# Side-chain swaps in a nanobody designed against a Physalacriaceae EF-hand protein

Target, an EF-hand domain-containing protein from Physalacriaceae (possibly one domain of it): MPARLLDEEGDITPEFEAALRVMFAKYASPSSNTLSRAQIQQYFLDTNGVPSPDSEIDEIMEFMDIDEDTGNLTFGGFMQIYQLQTENDEAETWKDLEKHGYNRDLQQN

Starting nanobody binder, numbered sequentially along the chain: QVQLVESGGGSVQAGGSLRLSCAASGSLSDFGGLAWFRQAPGKGREGVAVIFSTTLYSDAVKGRFTISQDNAKNTLYLQMNSLKPEDTAMYYCAAQVRGSDSDGRSFLFDFDYWGQGTQVTVSS

Predicted structure:
């Protein structure tokens, strides 16, 4: 059975959070630990194979948790994206994880 | 195929209230996401409120607008209170089907069905 991404209450599991933190850290600015708009775009380009529309990033910045000092996406905001995506389309989340080298046990190859 | 039809728009003075409705031709409970967007003249379309697993609001409308749904009536609502002239826009409802392995859905805010819009005008 694949590793669980969300628990019974719909919250991200510790194993999924750990994977997301590694994925986030590949792109985040080290000094702020946040993703700028350009870094979010690079993440989605690498992950989806195509650029994200500007409108997608606009809505992420509008609805997700943002660091007020930088205006950048926090790790909490990054987790919000994946919680919502996984509730709606878990298969898409597994494709994203696979693109970043994770197997169904949430282990890196 | 699903059709979405908005109603309830109109003109109101600042401080007033309006309730927008969005009637769906199919079951709202089958969607993974429901939303209201708006577009003011000369601006891009922007998100107002969304229902996914949780309900989220843009900072511009928090505390003033409430998104809700009535699955028995297949209707999505936007209750708009304390309206400001800045809220003047065409308002659209949108719905997102749940994804699948074969769909290729890569974007969280990629909505599949859109209404034609209802105009809200707030005079000062």
């Amino acid at each position: 059975m694949p590793a669980r991404l969300l628990d019974e209450e719909g919250d991200i599991t510790p194993e999924f959070e750990a994977a997301l933190r590694v994925m986030f850290a590949k792109y985040a600015s080290p000094s702020s630990n946040t993703l700028s708009r350009a870094q979010i775009q690079q993440y989605f380009l690498d992950t989806n194979g195509v650029p994200s529309p500007d409108s997608e990033i606009d809505e992420i910045m509008e609805f997700m948790d943002i660091d007020e000092d930088t205006g950048n996406l926090t790790f909490g905001g990054f987790m919000q994206i994946y919680q919502l995506q996984t509730e709606n389309d878990e298969a898409e989340t597994w494709k994203d994880l696979e693109k970043h080298g994770y197997n169904r046990d949430l282990q890196q190859n | 195929q699903v059709q979405l039809v908005e109603s309830g728009g109109g003109s109101v003075q600042a401080g007033g209230s309006l309730r927008l409705s969005c009637a769906a031709s199919g079951s709202l409970s089958d969607f993974g996401g429901l939303a209201w967007f708006r577009q003011a003249p000369g601006k891009g379309r922007e998100g107002v409120a969304v229902i996914f697993s949780t309900t989220l609001y843009s900072d511009a409308v928090k505390g003033r607008f409430t998104i809700s749904q009535d699955n028995a009536k297949n209707t999505l609502y936007l209750q708009m209170n304390s309206l400001k002239p800045e809220d003047t826009a065409m308002y659209y409802c949108a719905a997102q089907v749940r994804g699948s392995d074969s769909d290729g859905r890569s974007f969280l805010f990629d909505f599949d069905y859109w209404g034609q819009g209802t105009q809200v005008t707030v005079s000062s």

All structures and binding changes described here were predicted computationally, and none was measured.

## 1. S53→N and S100→D

The binder bearing S53→N in CDR2 and S100→D in CDR3 was predicted to stick to the target less well than the starting design. N53 kept the serine's packing against target E87 and added a hydrogen bond, but binder D59 lost its backbone hydrogen bond to target E62. D100 only grazed target D89, where its negative charge may have been unwelcome. The starting design remained the current lead.

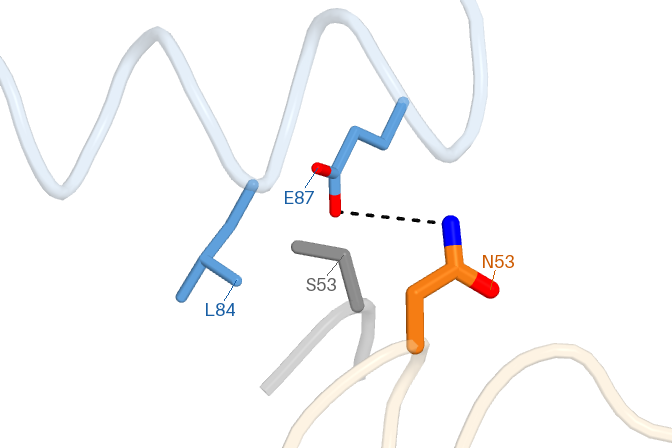
S53→N near target L84 and E87, with the old side chain gray, the new one orange and target residues blue. Only one of the repeated predictions is pictured each time, with dashes for its possible hydrogen bonds; the text follows the consensus of the predictions, so the two can differ.

## 2. Y57→S and V97→A

In terms of modelled binding, Y57→S in CDR2 and V97→A in CDR3 made the binder far inferior to the current lead. No reliable pose emerged. Y57 had only brushed target E62 and F63, and V97 target N88, so these contacts did not explain the loss. The larger side chains may have supported the binder's own loops.

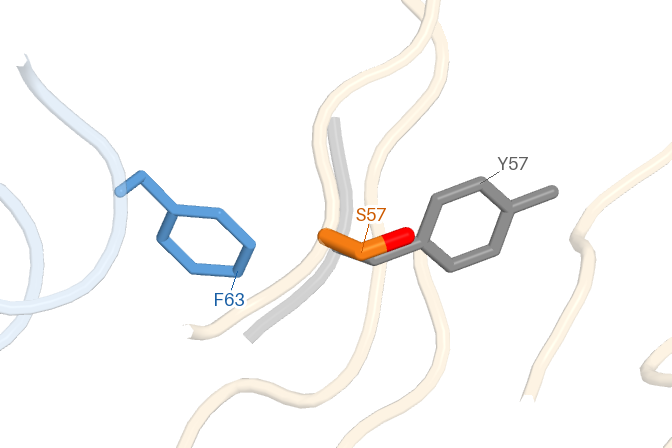
Y57→S beside target F63.

## 3. S53→P and Y57→R

In silico, S53→P with Y57→R sharply lowered affinity for the target. The mutant could not be placed with confidence. Proline removed the small polar side chain lying against target E87 and may have distorted CDR2, while arginine replaced an aromatic ring near target F63 with a flexible, charged chain.

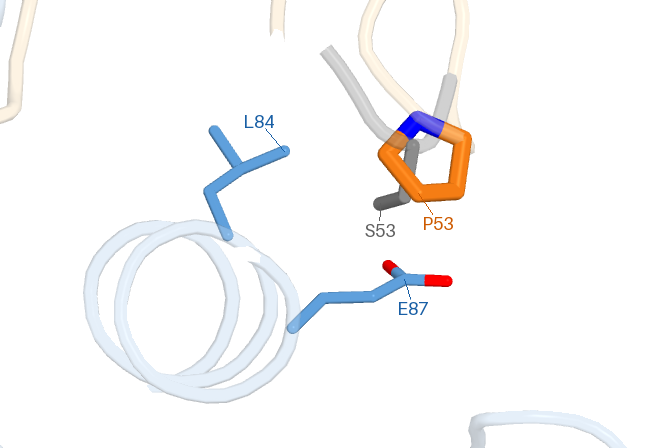
S53→P near target L84 and E87.

## 4. T54→R and G99→P

Under T54→R in CDR2 and G99→P in CDR3, predicted binding was better. T54 had scarcely reached target L84, whereas R54 formed a salt bridge with target E87, hydrogen-bonded to the G10 backbone and packed against Q83. A long cationic side chain plausibly suited this acidic patch. Binder S53 also gained a hydrogen bond to target E87.

P99 exchanged glycine's backbone hydrogen bond with target N88 for packing against N88 and D89, perhaps stiffening CDR3. The individual contributions were not separated, and this mutant became the current lead with both swaps.

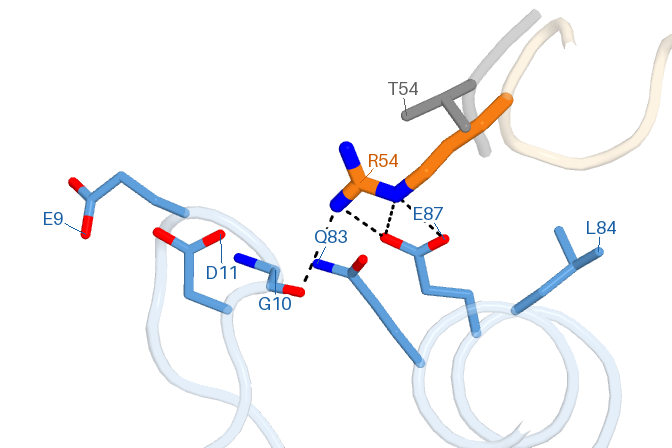
T54→R among target E9, G10, D11, Q83, L84 and E87.

## 5. Y57→R and S58→F

The binder bearing Y57→R and S58→F in CDR2 was expected to stick far less well than the current lead. Its position on the target was unresolved. S58 had packed against and hydrogen-bonded to target E62, a bond that phenylalanine's ring could not supply. The loss of Y57 may also have contributed.

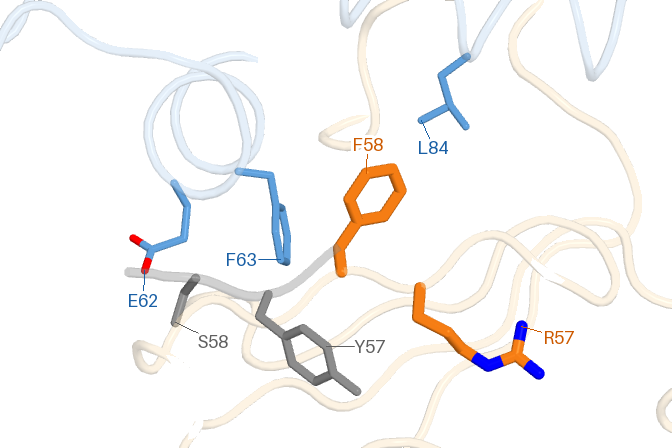
S58→F and Y57→R, laid onto the earlier design's pose, near target E62, F63 and L84.

## 6. R54→S and F107→Y

R54→S in CDR2 and F107→Y in CDR3 left the binder far inferior to the current lead in computed binding. S54 hydrogen-bonded to target E87 but lacked arginine's salt bridge and its reach to G10 and Q83. F107 had rested on target S52, P53 and E56, while Y107 made only marginal contact with E56. The framework contacts shifted too, and a new salt bridge from binder R45 to target E62 apparently did not compensate.

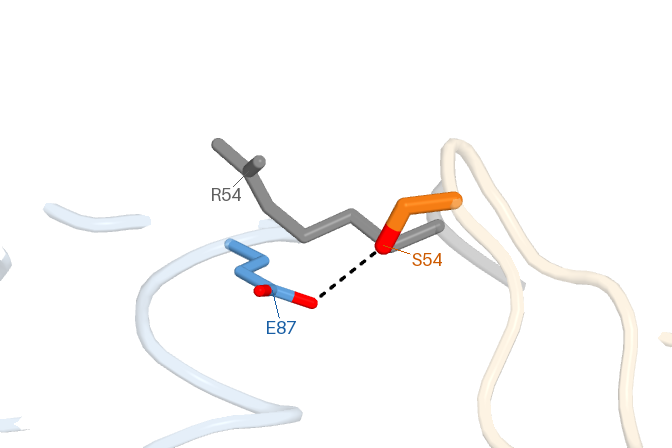
R54→S beside target E87, with the old binder laid onto the new pose.

## 7. Y57→V and F109→I

In silico, Y57→V with the CDR3 swap F109→I greatly reduced affinity. No dependable pose was obtained. F109 had packed against target helix residues E56, E59, I60 and F63 and the adjoining M64, while its backbone hydrogen-bonded to E56. Isoleucine, though hydrophobic, may have been too short and branched to fill this site, but the simultaneous loss of Y57 confounded that reading.

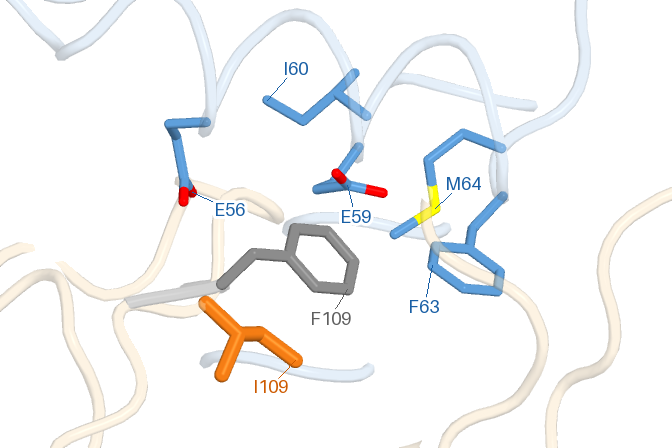
F109→I, laid onto the earlier design's pose, among target E56, E59, I60, F63 and M64.

## 8. F52→P and S53→P

Under F52→P and S53→P, modelled binding was much worse. The binding mode was uncertain. F52 had lain lightly against target L84, and S53 had hydrogen-bonded to target E87. Consecutive prolines removed both the aromatic ring and the hydroxyl, and probably constrained the CDR2 backbone just ahead of R54.

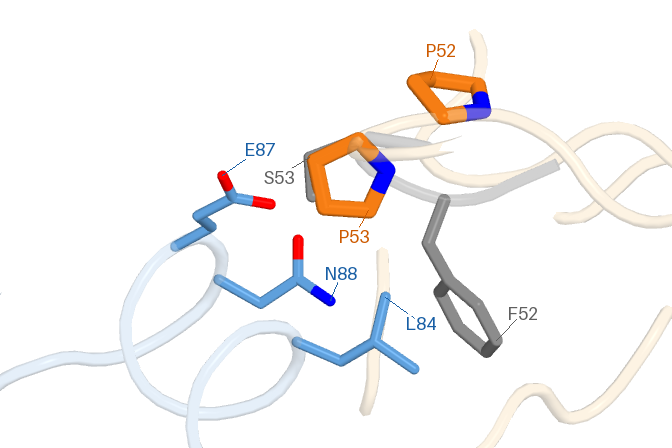
S53→P and F52→P near target L84, E87 and N88.

## 9. L108→M and D110→N

The binder bearing L108→M and D110→N in CDR3 was predicted to stick far more weakly than the current lead. M108 kept leucine's packing on target L84 and reached Q85, but the backbone hydrogen bond to target E56 disappeared. N110, like the aspartate, hardly engaged the target. Binder R105 gained a salt bridge to target E56, while binder G47 moved its backbone hydrogen bond from target E59 to E62, suggesting a less favorable seating.

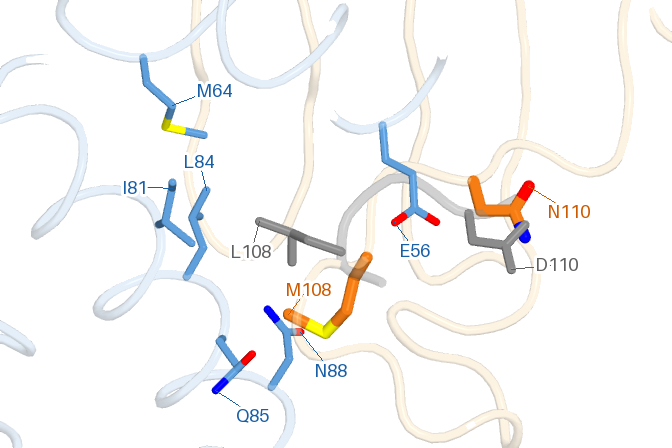
L108→M and D110→N, with target E56, M64, I81, L84, Q85 and N88.

## 10. F52→Y and D110→S

In terms of expected binding, F52→Y and D110→S put the binder far below the current lead. Both positions remained peripheral, with Y52 skimming target L84 and N88, and S110 skimming E56. Elsewhere, binder F109 stopped packing on target E56, and binder G47 lost its hydrogen bond to target E59. The damage therefore seemed indirect, possibly because the acid at binder position 110 had helped to shape CDR3.

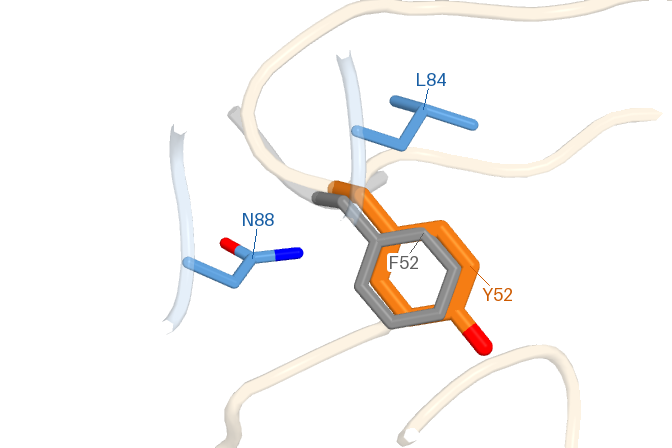
F52→Y near target L84 and N88.

## 11. F52→Y and Y57→L

In silico, F52→Y with Y57→L lowered affinity substantially. Y52 traded a light contact with target L84 for packing on N88, and L57 stayed at the edge of target F63. Binder L56 and L108 even gained packing on target L84 and I81, respectively. The contacts offered no clear explanation for the loss.

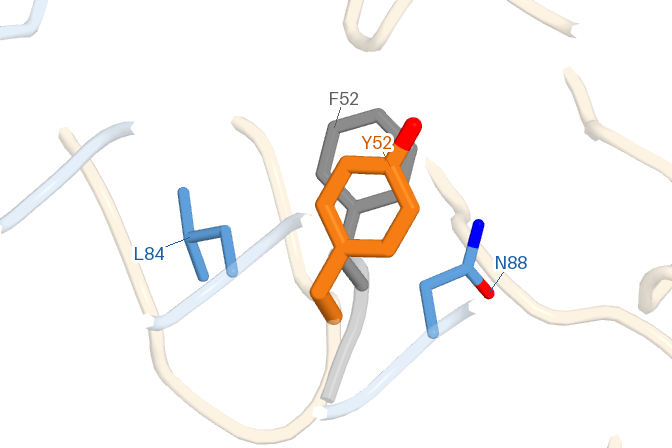
F52→Y beside target L84 and N88.

## 12. P99→G and F109→W

Under P99→G and F109→W, computed binding was far worse. The restored glycine made no stable contact, giving up proline's packing on target N88 and D89. W109 still lay against target E56, E59 and F63 but lost I60, M64 and the backbone hydrogen bond to E56. The larger ring may have been unable to sit as deeply as phenylalanine.

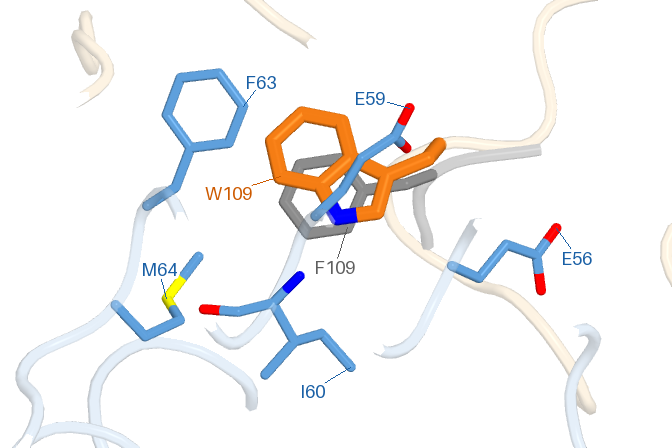
F109→W among target E56, E59, I60, F63 and M64.

## 13. F107→W and D110→E

The binder bearing F107→W and D110→E was predicted to stick better than the current lead. W107 retained the packing on target S52, P53 and E56 and extended it to F44, N48 and P51. This surface, where a helix meets a proline-containing loop, appeared to have room for the broader ring. E110 preserved the negative charge and remained peripheral. Binder R105 also gained packing on target N48 and a salt bridge with E92. The two swaps, untested separately, were carried forward in the new lead.

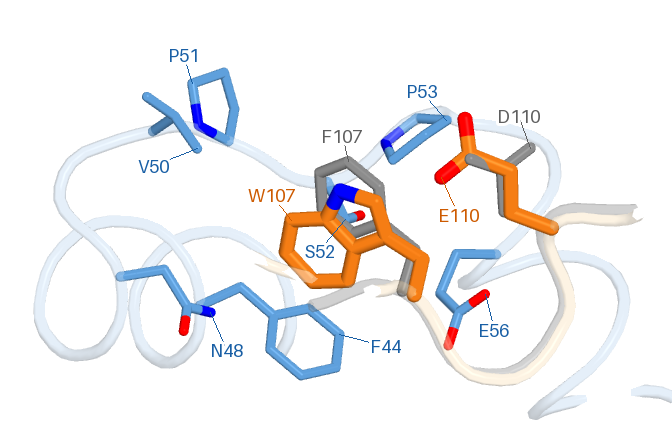
F107→W among target F44, N48, V50, P51, S52, P53 and E56.

## 14. V50→Y and R54→H

The CDR2 swaps V50→Y and R54→H made the binder far inferior to the current lead in modelled binding. Y50 kept valine's packing on target F63 and added L84. H54 hydrogen-bonded to target Q83 and E87 but lost the salt bridge and the bond to the G10 backbone. As with serine, a shorter and largely neutral residue seemed a poor substitute for arginine, although the bulk of Y50 could also have been responsible.

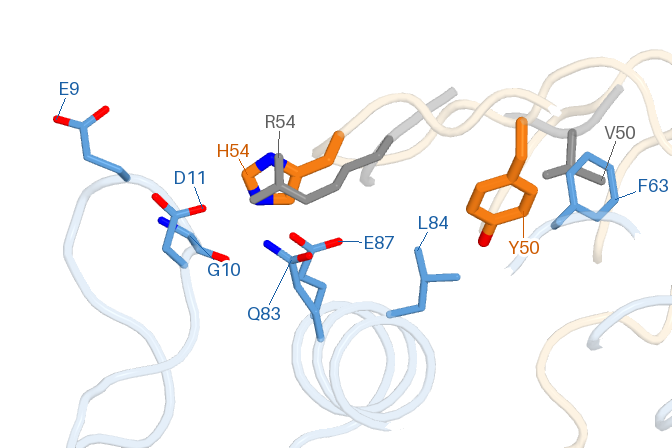
R54→H and V50→Y, with target E9, G10, D11, F63, Q83, L84 and E87.

## 15. Q96→K and S106→N

In silico, Q96→K and S106→N in CDR3 raised affinity for the target. S106 had made no persistent contact in the current lead, whereas the longer N106 hydrogen-bonded to target D89. K96, like the glutamine, only grazed target N88, though its positive charge may have complemented the acidic surface at a distance. Either swap could have contributed, and both were kept as this mutant became the current lead.

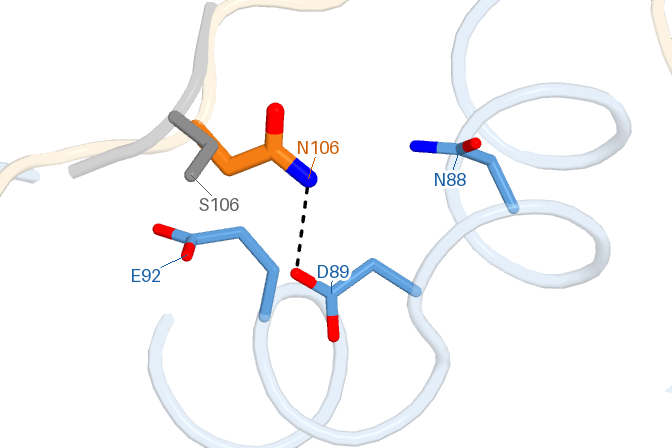
S106→N near target N88, D89 and E92.

## 16. L56→W and F109→M

Under L56→W in CDR2 and F109→M in CDR3, expected binding was much worse. No convincing pose was found. Both original residues had packed on target F63. Tryptophan may have crowded that contact, while flexible methionine lacked the flat ring that had also covered target I60 and M64. The current lead was retained.

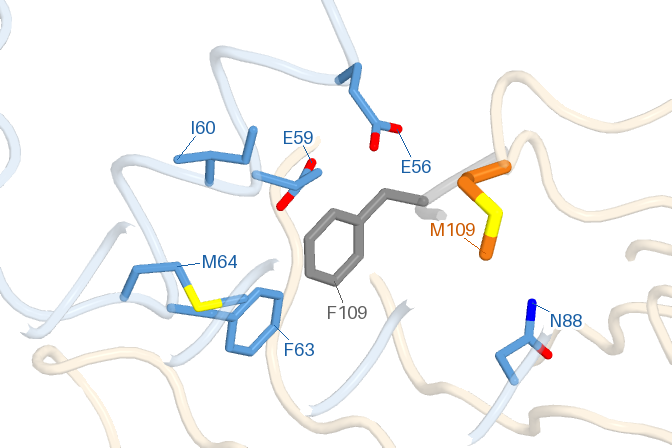
F109→M, laid onto the earlier design's pose, among target E56, E59, I60, F63, M64 and N88.

## Final design and target preferences

The best design was mutant 15, carrying T54→R, Q96→K, G99→P, S106→N, F107→W and D110→E. It had a confidently modelled interface and was predicted to bind far better than the starting design.

Final sequence: QVQLVESGGGSVQAGGSLRLSCAASGSLSDFGGLAWFRQAPGKGREGVAVIFSRTLYSDAVKGRFTISQDNAKNTLYLQMNSLKPEDTAMYYCAAKVRPSDSDGRNWLFEFDYWGQGTQVTVSS

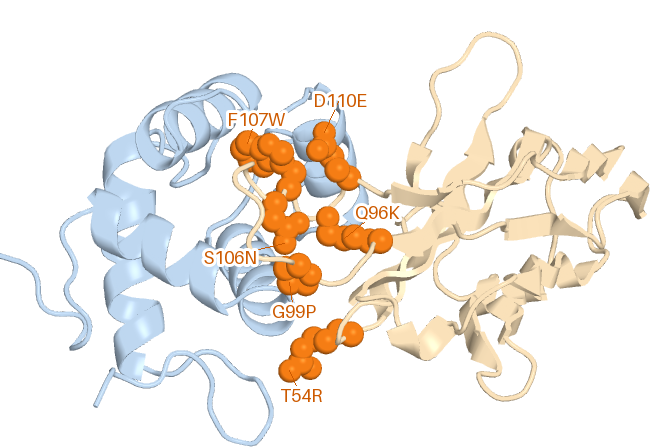
The final complex, with the target pale blue, the binder pale orange and side chains that differ from the start as orange spheres.

The predictions favored a hydrophobic center with side chains of closely matched size. Binder F109 filled the site around target I60, F63 and M64, binder V50 and L56 covered target F63, and binder F52 and L108 covered target L84. The broader W107 suited the surface from target F44 to P53. Backbone hydrogen bonds tied binder L108 and F109 to target E56, and binder G47 to target E59.

At the acidic rim, the predictions favored long cations and polar hydrogen-bond donors. In the final model, binder R54 formed salt bridges with target D11 and E87, and binder R105 with target E92 and D96. Binder S53 and N106 hydrogen-bonded to target E87 and D89, respectively, with binder P99 also packed against D89.

Because swaps always came in pairs, the cautions were inferences. The predictions argued against replacing binder R54 or F109, placing proline at 53, or removing the acid at 110. They also favored keeping binder F52 and Y57, since every mutant that altered either fared far worse despite their modest contact with the target.